# Side-chain substitutions at a nanobody interface with a DUF7768 protein

The target is a DUF7768 domain-containing protein from Bacillota: MGLKKVYIVHPLRGDIHNNEQKIARVCRDIADNRPDILPLSPVLAFDFFDPDTEPVEAMQYCLELLACTDEVWVYNQWWKSEGCQAEICFAGCRGIPIRFMGPGMGSGE

The starting binder is a nanobody (VHH): EVQLVESGGRLVRTGGSLRLSCAASGFISGILFTGWFRQAPGKEREVVAAISSRDGNTYHADFVKGRFTISRDNAKNTVYLQMNSLKPEDTAVYYCAALMPTPDGVYKFYWGQGTQVTVSS

Backbone model:
């Protein structure tokens, strides 16, 4: 049995550089504290797409990746992000469970 | 439990307009996100539009932008989908769904029964 595949939903637009750093920290924290989880960030995986000129293409890849995952974890102010909302809705279409991790990292403890 | 009842689906001609309603009742305080989805014969269910209960921010799929608008009436616990410039390709069963927590701490969508929209040439 392999690792649990978890798709990371996190806002990107509005402050791309800062958000990419937050996403990397989220994934790093999961890798350090939850060795049973494979964190899959579409932002980190598909950064070869230009978010300003290729948003449709990037979203297609994101949704394909999401379809392959076991669970979706949602971070930060997702309700302000069209991309996050689309990913949540798509998870709903595929019956994939969703967890909301709250501002920053979950309590974890 | 929450109950979602869609209404307003009917036959309209190409270029016409239609307003769908999704009335929520029962245990509605946990609804985080409400969306409209559709499924045409032989196709997979797809998202049309959604609205956040937290701040009212909306999402619309690209194939409906400029034509469909989601909105919410908090006093009636009702979410609407205004559909303009309808095309035969919009023919589908339209579902309302609400994102709610389960006892295990995960969230999932709870679905209505659907309402049929048919757009004729």
């Amino acid at each position: 049995m392999g690792l649990k595949k978890v798709y990371i939903v996190h806002p990107l637009r509005g402050d791309i550089h800062n958000n990419e750093q937050k996403i990397a920290r989220v994934c790093r924290d999961i890798a350090d504290n939850r060795p049973d989880i494979l964190p899959l960030s579409p932002v980190l995986a598909f950064d070869f797409f230009d978010p300003d000129t290729e948003p449709v293409e990037a979203m297609q890849y994101c949704l394909e990746l999401l379809a392959c995952t076991d669970e979706v974890w949602v971070y930060n102010q997702w309700w302000k992000s069209e991309g996050c909302q689309a990913e949540i809705c798509f998870a709903g279409c595929r019956g994939i469970p969703i967890r909301f991790m709250g501002p920053g990292m979950g309590s974890g403890e | 439990e929450v109950q979602l009842v869609e209404s307003g689906g009917r036959l309209v001609r190409t270029g016409g307009s239609l307003r769908l309603s999704c009335a929520a009742s029962g245990f509605i305080s946990g609804i985080l996100f409400t969306g409209w989805f559709r499924q045409a014969p032989g196709k997979e269910r797809e998202v049309v539009a959604a609205i956040s209960s937290r701040d009212g921010n909306t999402y619309h799929a690209d194939f409906v932008k400029g034509r469909f608008t989601i909105s919410r009436d908090n006093a009636k616990n009702t979410v609407y989908l205004q559909m303009n410039s309808l095309k035969p390709e919009d023919t589908a069963v339209y579902y309302c769904a609400a994102l709610m927590p389960t006892p295990d701490g995960v969230y999932k969508f709870y679905w209505g029964q659907g309402t049929q929209v048919t757009v004729s040439s």

The site combines a helical face, running from target Trp78 to Arg94, with a strand carrying target Ile98, Arg99 and Phe100. Of the nanobody's binding loops, CDR2 meets the helical face, while CDR1 and CDR3 reach both helix and strand. Framework residues also lie against the helical face. Numbering is sequential along each chain and follows no antibody scheme.

All structures and binding outcomes here are computed, and none comes from experiment. Each trial alters the current lead, the best binder so far.

## CDR3 and the flanks of the site

Trial 1 changes binder tyrosine 59 and tyrosine 107 to tryptophan. Tyr59 rests against target Glu82, Gln85 and Ala86, with a hydrogen bond from its backbone to Gln85. Tyr107 contacts target Ile98 and Phe100 and pairs backbone to backbone with Ile98. The variant is predicted to bind worse and is set aside. Trp107 additionally reaches target Gly106 and Ser107, and hydrogen bonds form elsewhere, but position 59 loses its backbone bond. Added contact need not mean a better fit, although either substitution could be responsible.

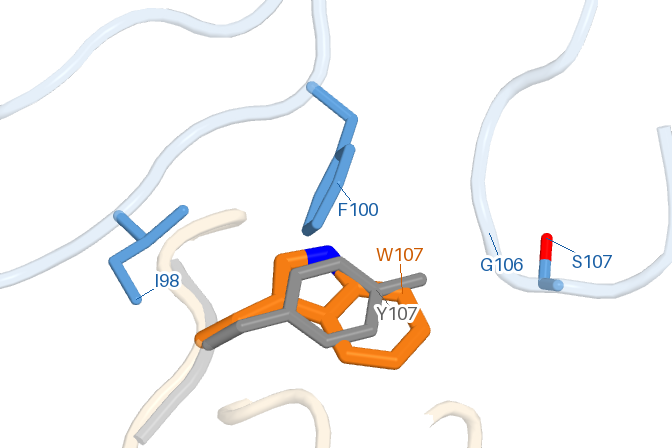
Tyrosine 107 to tryptophan, with the old side chain in gray, the new one in orange, and target Ile98, Phe100, Gly106 and Ser107 in blue. Dashes in these pictures mark polar contacts in a single prediction; the description keeps to bonds found in a majority of the models.

Trial 2 changes leucine 32 to glutamate in CDR1 and lysine 108 to arginine in CDR3. Leu32 lies against target Trp78 and Phe100, whereas Lys108 has no lasting contact. This pair is predicted to bind more tightly and becomes the current lead. Glu32 retains the Phe100 contact, Arg108 meets target Pro97 and hydrogen bonds to the backbone of target Gly95, and binder Leu99 now reaches target Ile98. Arginine's long reach and hydrogen-bonding guanidinium group may explain the gain, but neither substitution is tested alone.

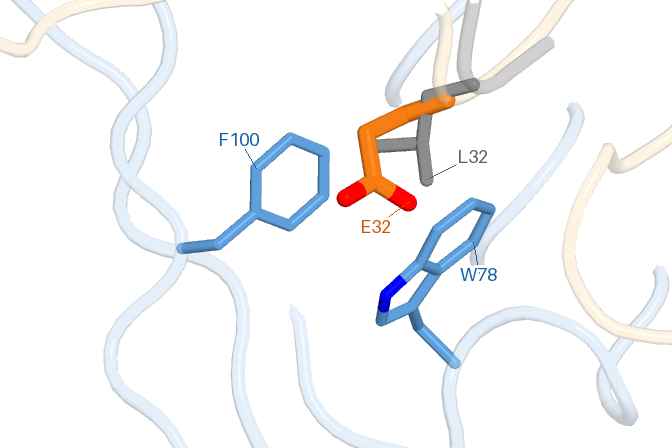
Leucine 32 to glutamate, beside target Trp78 and Phe100.

Trial 3 changes glycine 105 to tyrosine, at a CDR3 position that only grazes target Arg99. The calculation strongly disfavors it, so glycine stays. Tyr105 merely brushes target Ile98 and Arg99, which does not explain so large a loss. The loop may need a backbone shape that glycine adopts more easily.

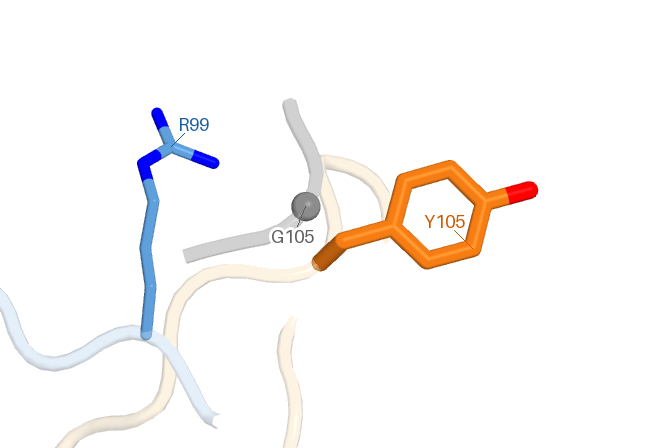
Glycine 105 to tyrosine, near target Arg99.

Trial 4 changes leucine 99 to glutamate, where CDR3 sits against target Ile98 and Phe100. The variant is predicted to bind far more weakly and is dropped. Glu99 keeps the contact with Phe100 but loses Ile98. A carboxylate beside these hydrophobic side chains probably gives up water without finding a polar partner in return.

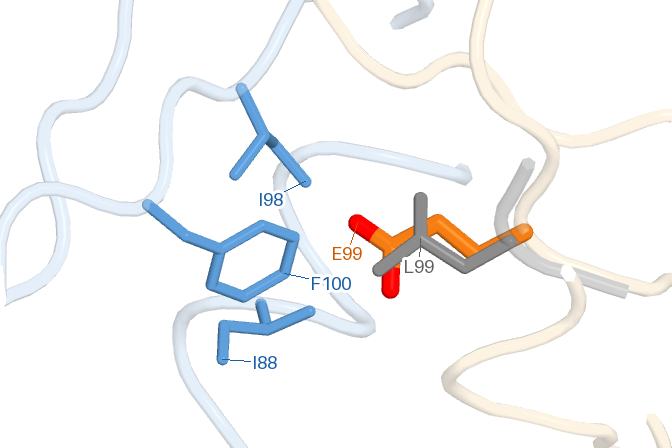
Leucine 99 to glutamate, with target Ile88, Ile98 and Phe100.

## CDR2 and the helical face

Trial 5 changes asparagine 57 to valine. Asn57 leans on target Trp79 and hydrogen bonds to its backbone. The substitution is disfavored by the calculation, and the current lead stands. Val57 still touches Trp79 but cannot form that bond, and nearby binder Asp55 loses its hold on Trp79. A branched, nonpolar side chain seems poorly suited to this stretch of polar target backbone.

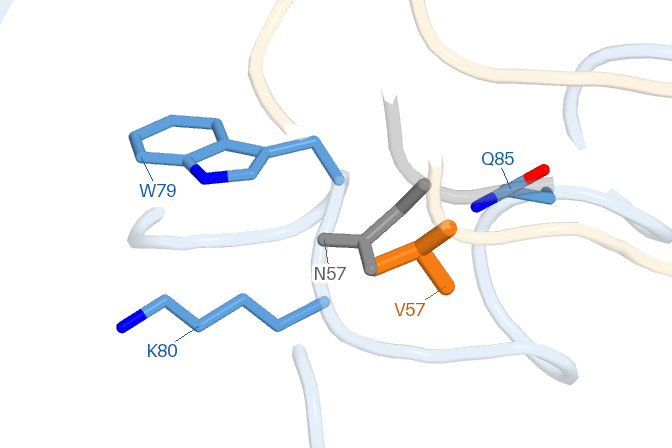
Asparagine 57 to valine, with target Trp79, Lys80 and Gln85.

Trial 6 changes alanine 50 to tryptophan and threonine 58 to histidine. Both original residues lightly touch target Gln85, and Ala50 also grazes target Cys89. Predicted to bind much worse, the pair is discarded. Trp50 presses against Gln85 and Cys89 and hydrogen bonds to Gln85, while His58 makes no persistent contact. Binder Arg45 and Trp111 reach target Cys93, but binder Phe33 loses Gln85 and Cys89, and binder Asp55 no longer rests on target Trp79. The large indole may displace its neighbors, though histidine could share the cost.

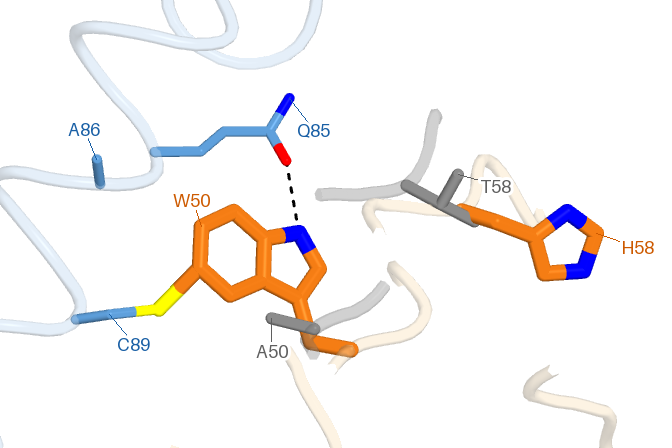
Alanine 50 to tryptophan and threonine 58 to histidine, with target Gln85, Ala86 and Cys89.

Trial 7 changes asparagine 57 to serine, again replacing the residue that touches target Trp79 and bonds to its backbone. The variant is predicted to bind better and becomes the current lead. Ser57 preserves that hydrogen bond with less bulk. Binder Asp55 loses its own bond to Trp79, as it does with valine, so that loss cannot account for the opposite outcomes. The comparison suggests a preference for a small, polar side chain.

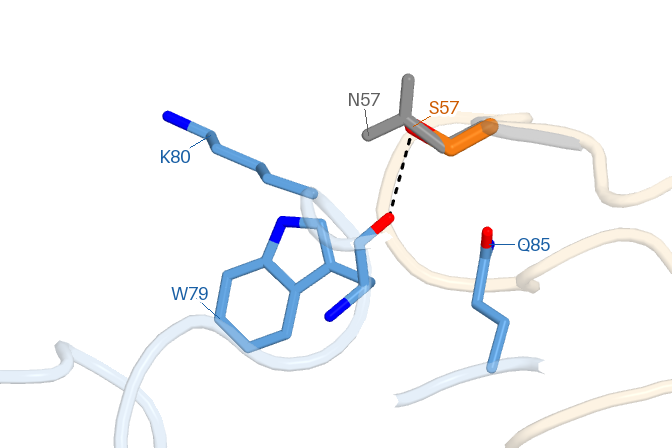
Asparagine 57 to serine, with target Trp79, Lys80 and Gln85.

Trial 8 changes tyrosine 59 to tryptophan alone. The tyrosine covers target Glu82, Gln85 and Ala86. This variant is predicted to bind much more weakly, and Tyr59 remains. Trp59 touches the same residues, so the contacts offer no explanation. Its wider, rigid ring may sit awkwardly on the helix.

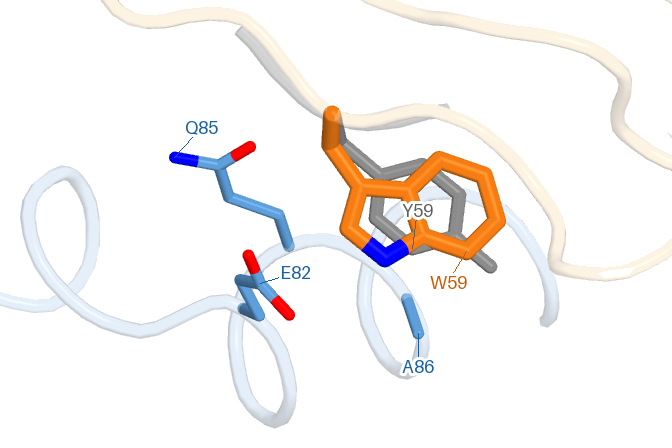
Tyrosine 59 to tryptophan, against target Glu82, Gln85 and Ala86.

Trial 9 changes serine 52 to alanine, where the binder skims target Trp78 and Trp79. Predicted binding is about the same, and the current lead is retained. Ala52 settles against Trp78, but the serine hydroxyl and this new contact both seem to matter little.

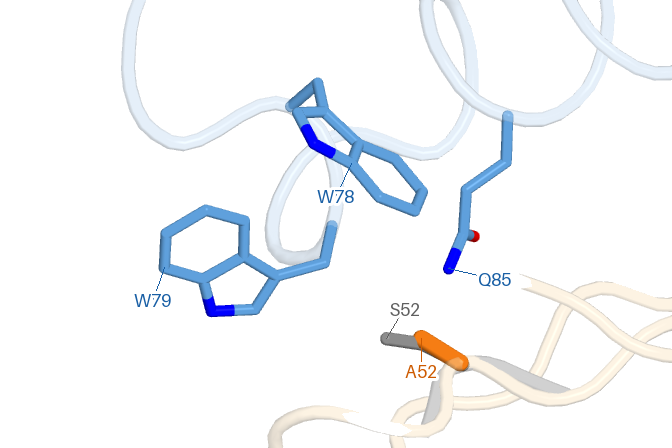
Serine 52 to alanine, with target Trp78, Trp79 and Gln85.

## The loops around target Gln85 and Ile88

Trial 10 changes phenylalanine 33 to leucine in CDR1. The ring contacts target Trp78, Gln85, Ile88 and Cys89. Leucine is favored by the calculation and is carried forward in the current lead. Leu33 keeps only Gln85 and Ile88, and binder Leu99 loses target Ile98, but the backbone of binder Ser57 gains a hydrogen bond to Gln85. A smaller hydrophobic side chain may let CDR2 settle more comfortably against the helix.

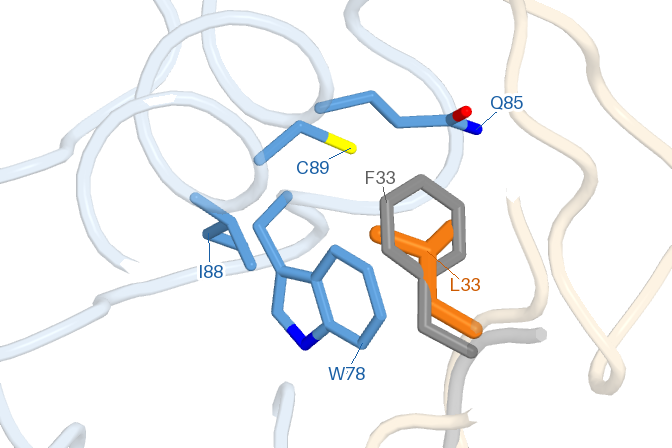
Phenylalanine 33 to leucine, among target Trp78, Gln85, Ile88 and Cys89.

Trial 11 changes threonine 58 to serine. Thr58 has only glancing contact with target Glu82 and Gln85. The calculation finds little difference, so threonine stays. Ser58 is just as peripheral, suggesting that the missing methyl group contributes little.

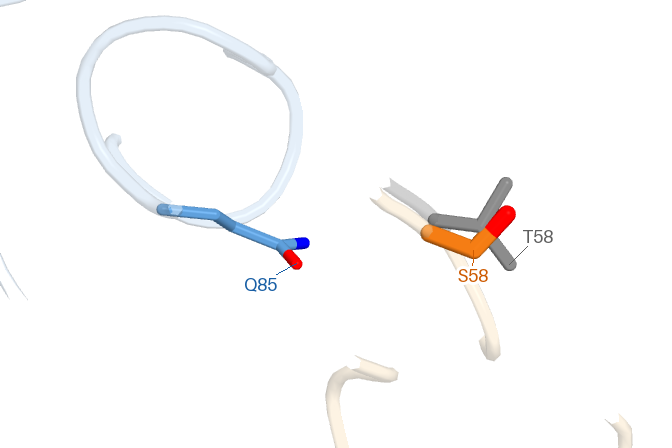
Threonine 58 to serine, near target Gln85.

Trial 12 changes valine 106 to leucine and phenylalanine 109 to tryptophan in CDR3. Val106 lies on target Pro97 and Arg99, and Phe109 on target Ile88, Cys89 and Gly92. The pair is predicted to bind about as well as the current lead and is not adopted. Those contacts persist, Leu106 reaches target Glu71, and Trp109 hydrogen bonds to the Ile88 backbone. Binder Leu33, Leu99 and Trp111 also gain contacts. The cost of fitting larger side chains may offset these additions, or the substitutions may cancel each other.

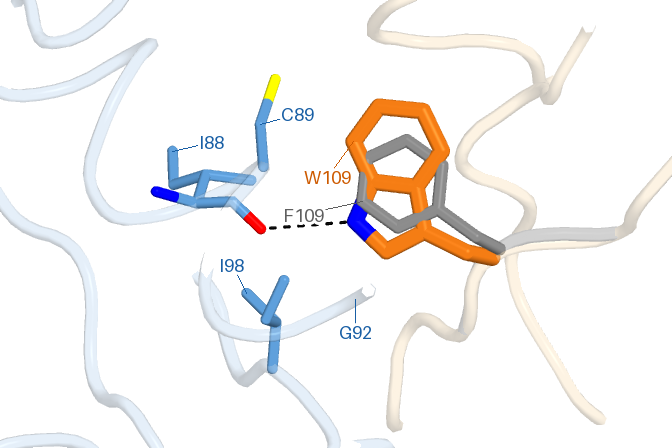
Phenylalanine 109 to tryptophan, with target Ile88, Cys89, Gly92 and Ile98.

## The CDR2 rim

Trial 13 changes isoleucine 51 to leucine and serine 52 to alanine. Both original residues brush target Gln85, and Ser52 also skims target Trp79. Predicted binding is essentially unchanged, and neither is kept. Leu51 stays marginal, Ala52 rests on Trp79, and binder Leu33 gains target Trp78. This edge appears to tolerate conservative substitutions.

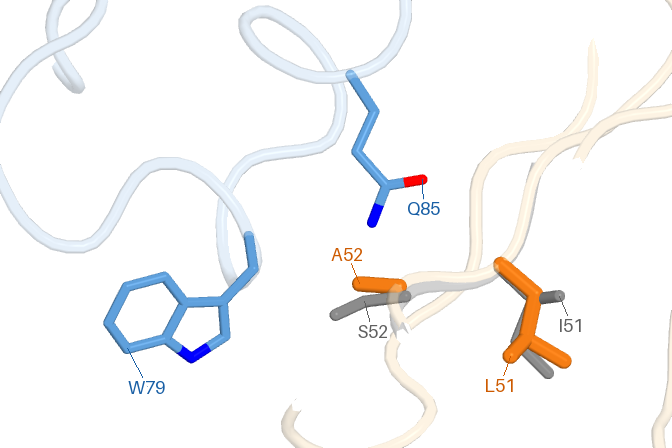
Isoleucine 51 to leucine and serine 52 to alanine, with target Trp79 and Gln85.

Trial 14 changes threonine 58 to alanine, at the fringe of target Glu82 and Gln85. The calculation has no clear preference, leaving the current lead in place. Ala58 makes the same faint contacts, so the threonine hydroxyl seems as dispensable as its methyl group.

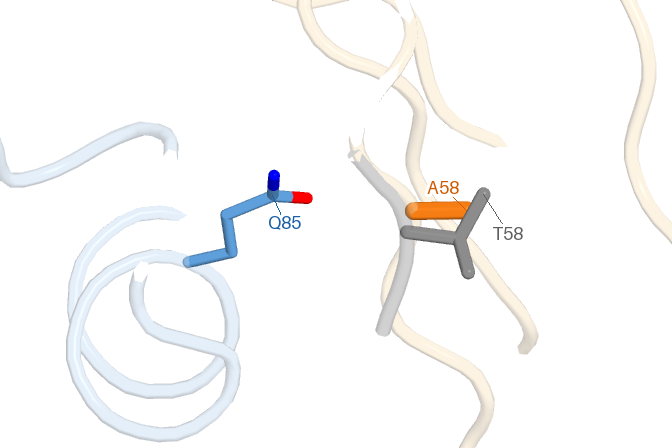
Threonine 58 to alanine, near target Gln85.

Trial 15 changes tyrosine 59 to methionine, replacing the ring over target Glu82, Gln85 and Ala86. The variant is predicted to bind about equally well, and tyrosine is retained. Met59 covers the same residues. An aromatic ring is apparently unnecessary when a flexible side chain can follow the helix surface.

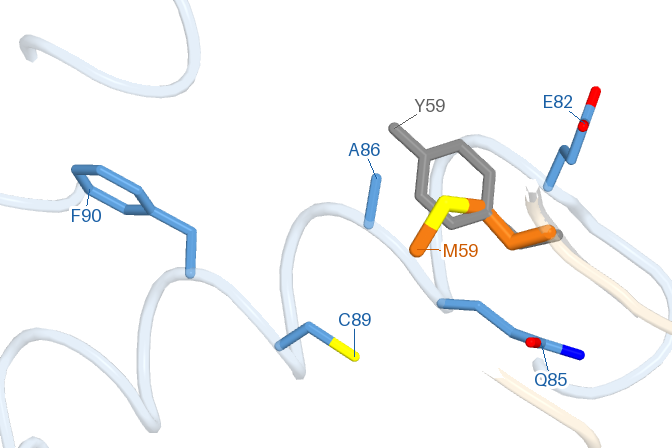
Tyrosine 59 to methionine, with target Glu82, Gln85, Ala86, Cys89 and Phe90.

Trial 16 changes tyrosine 59 to tryptophan and, in CDR3, arginine 108 to tyrosine. Tyr59 occupies the same helical patch, while Arg108 touches target Pro97 and bonds to the backbone of target Gly95. The combination is predicted to bind worse and is set aside. Trp59 keeps the patch and Tyr108 keeps Pro97, but the Gly95 bond disappears, as does a salt bridge between binder Lys65 and target Glu82. Either polar loss could contribute, and the result agrees with the earlier Trp59 variants.

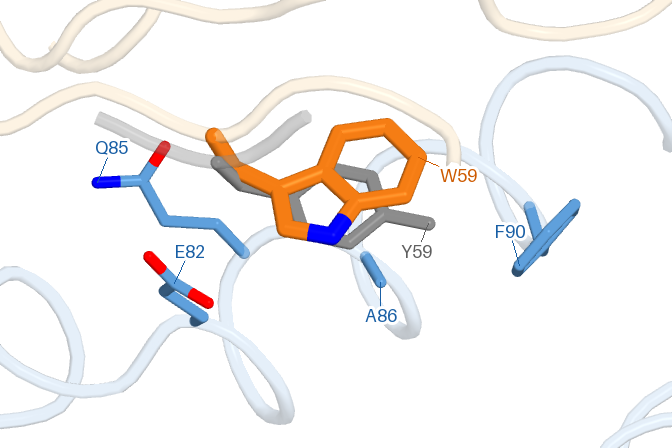
Tyrosine 59 to tryptophan, with target Glu82, Gln85, Ala86 and Phe90.

Trial 17 changes serine 52 to threonine and arginine 54 to asparagine. Ser52 grazes target Trp79 and Gln85, and Arg54 lies along Trp79. Predicted binding hardly moves, so the current lead stands. Thr52 meets target Trp78, Trp79 and Gln85, and Asn54 retains Trp79. Binder Leu33 trades target Ile88 for Trp78 and Cys89, while binder Leu99 regains target Ile98. The two arrangements seem comparably good.

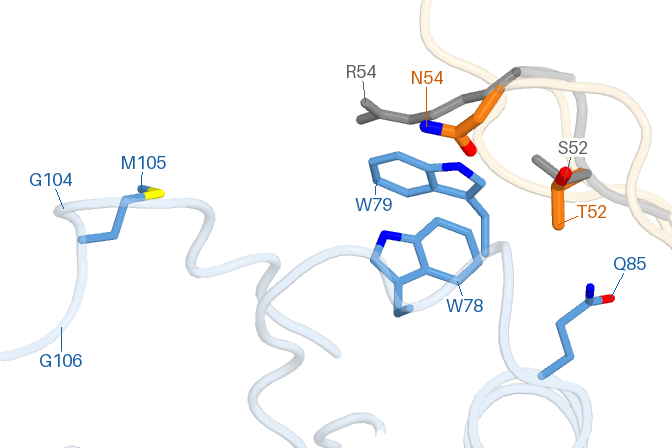
Serine 52 to threonine and arginine 54 to asparagine, with target Trp78, Trp79, Gln85 and Gly104 through Gly106.

Trial 18 changes serine 52 to alanine alone, now in a binder carrying Leu33. The serine lightly touches target Trp79 and Gln85. The variant is predicted to bind much like the current lead, and serine stays. Ala52 rests on Trp79 and Leu33 reaches target Trp78, as in trial 13. Small side chains appear interchangeable here.

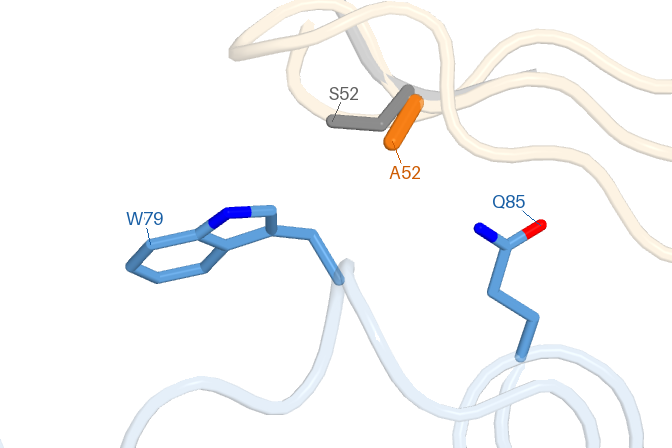
Serine 52 to alanine, with target Trp79 and Gln85.

## The interface as a whole

The best design of the series is the lead from trial 10: EVQLVESGGRLVRTGGSLRLSCAASGFISGIELTGWFRQAPGKEREVVAAISSRDGSTYHADFVKGRFTISRDNAKNTVYLQMNSLKPEDTAVYYCAALMPTPDGVYRFYWGQGTQVTVSS

It carries Glu32, Leu33, Ser57 and Arg108 and is predicted to bind far better than the starting nanobody, with a confidently modelled interface.

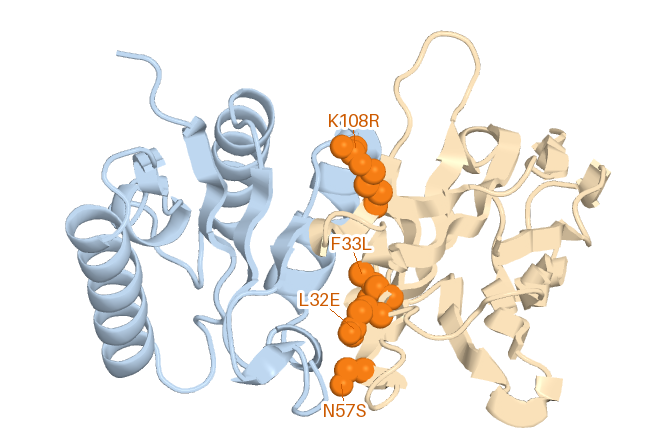
The final complex, with the target in pale blue, the binder in pale orange and the side chains that differ from the start as orange spheres.

The predictions favor a hydrophobic center of moderate bulk. Binder Leu33, Phe37, Val47 and Phe109 cover the helix around target Ile88 and Cys89, with leucine preferred to phenylalanine at 33. Binder Leu99, Val106 and Tyr107 cover the strand, and Tyr107 pairs with its backbone.

Around this center, the favored design uses polar side chains. Binder Arg108 reaches the backbone of target Gly95, although its benefit cannot be separated from that of binder Glu32, which finally lies against target Trp78 and Phe100. Binder Asp55 and Lys65 form salt bridges with target Lys80 and Glu82, respectively. Serine is the preferred residue tried at binder position 57, though in the final model its hydrogen bond runs from its backbone to target Gln85. Binder positions 52 and 58 accept several small residues, and 59 accepts tyrosine or methionine.

In the binder, the predictions argue against glutamate at 99, tyrosine in place of Gly105, valine at 57, tryptophan at 59, and Trp50 combined with His58. Across these variants, they favor a close match of size and polarity over simply enlarging the contact surface.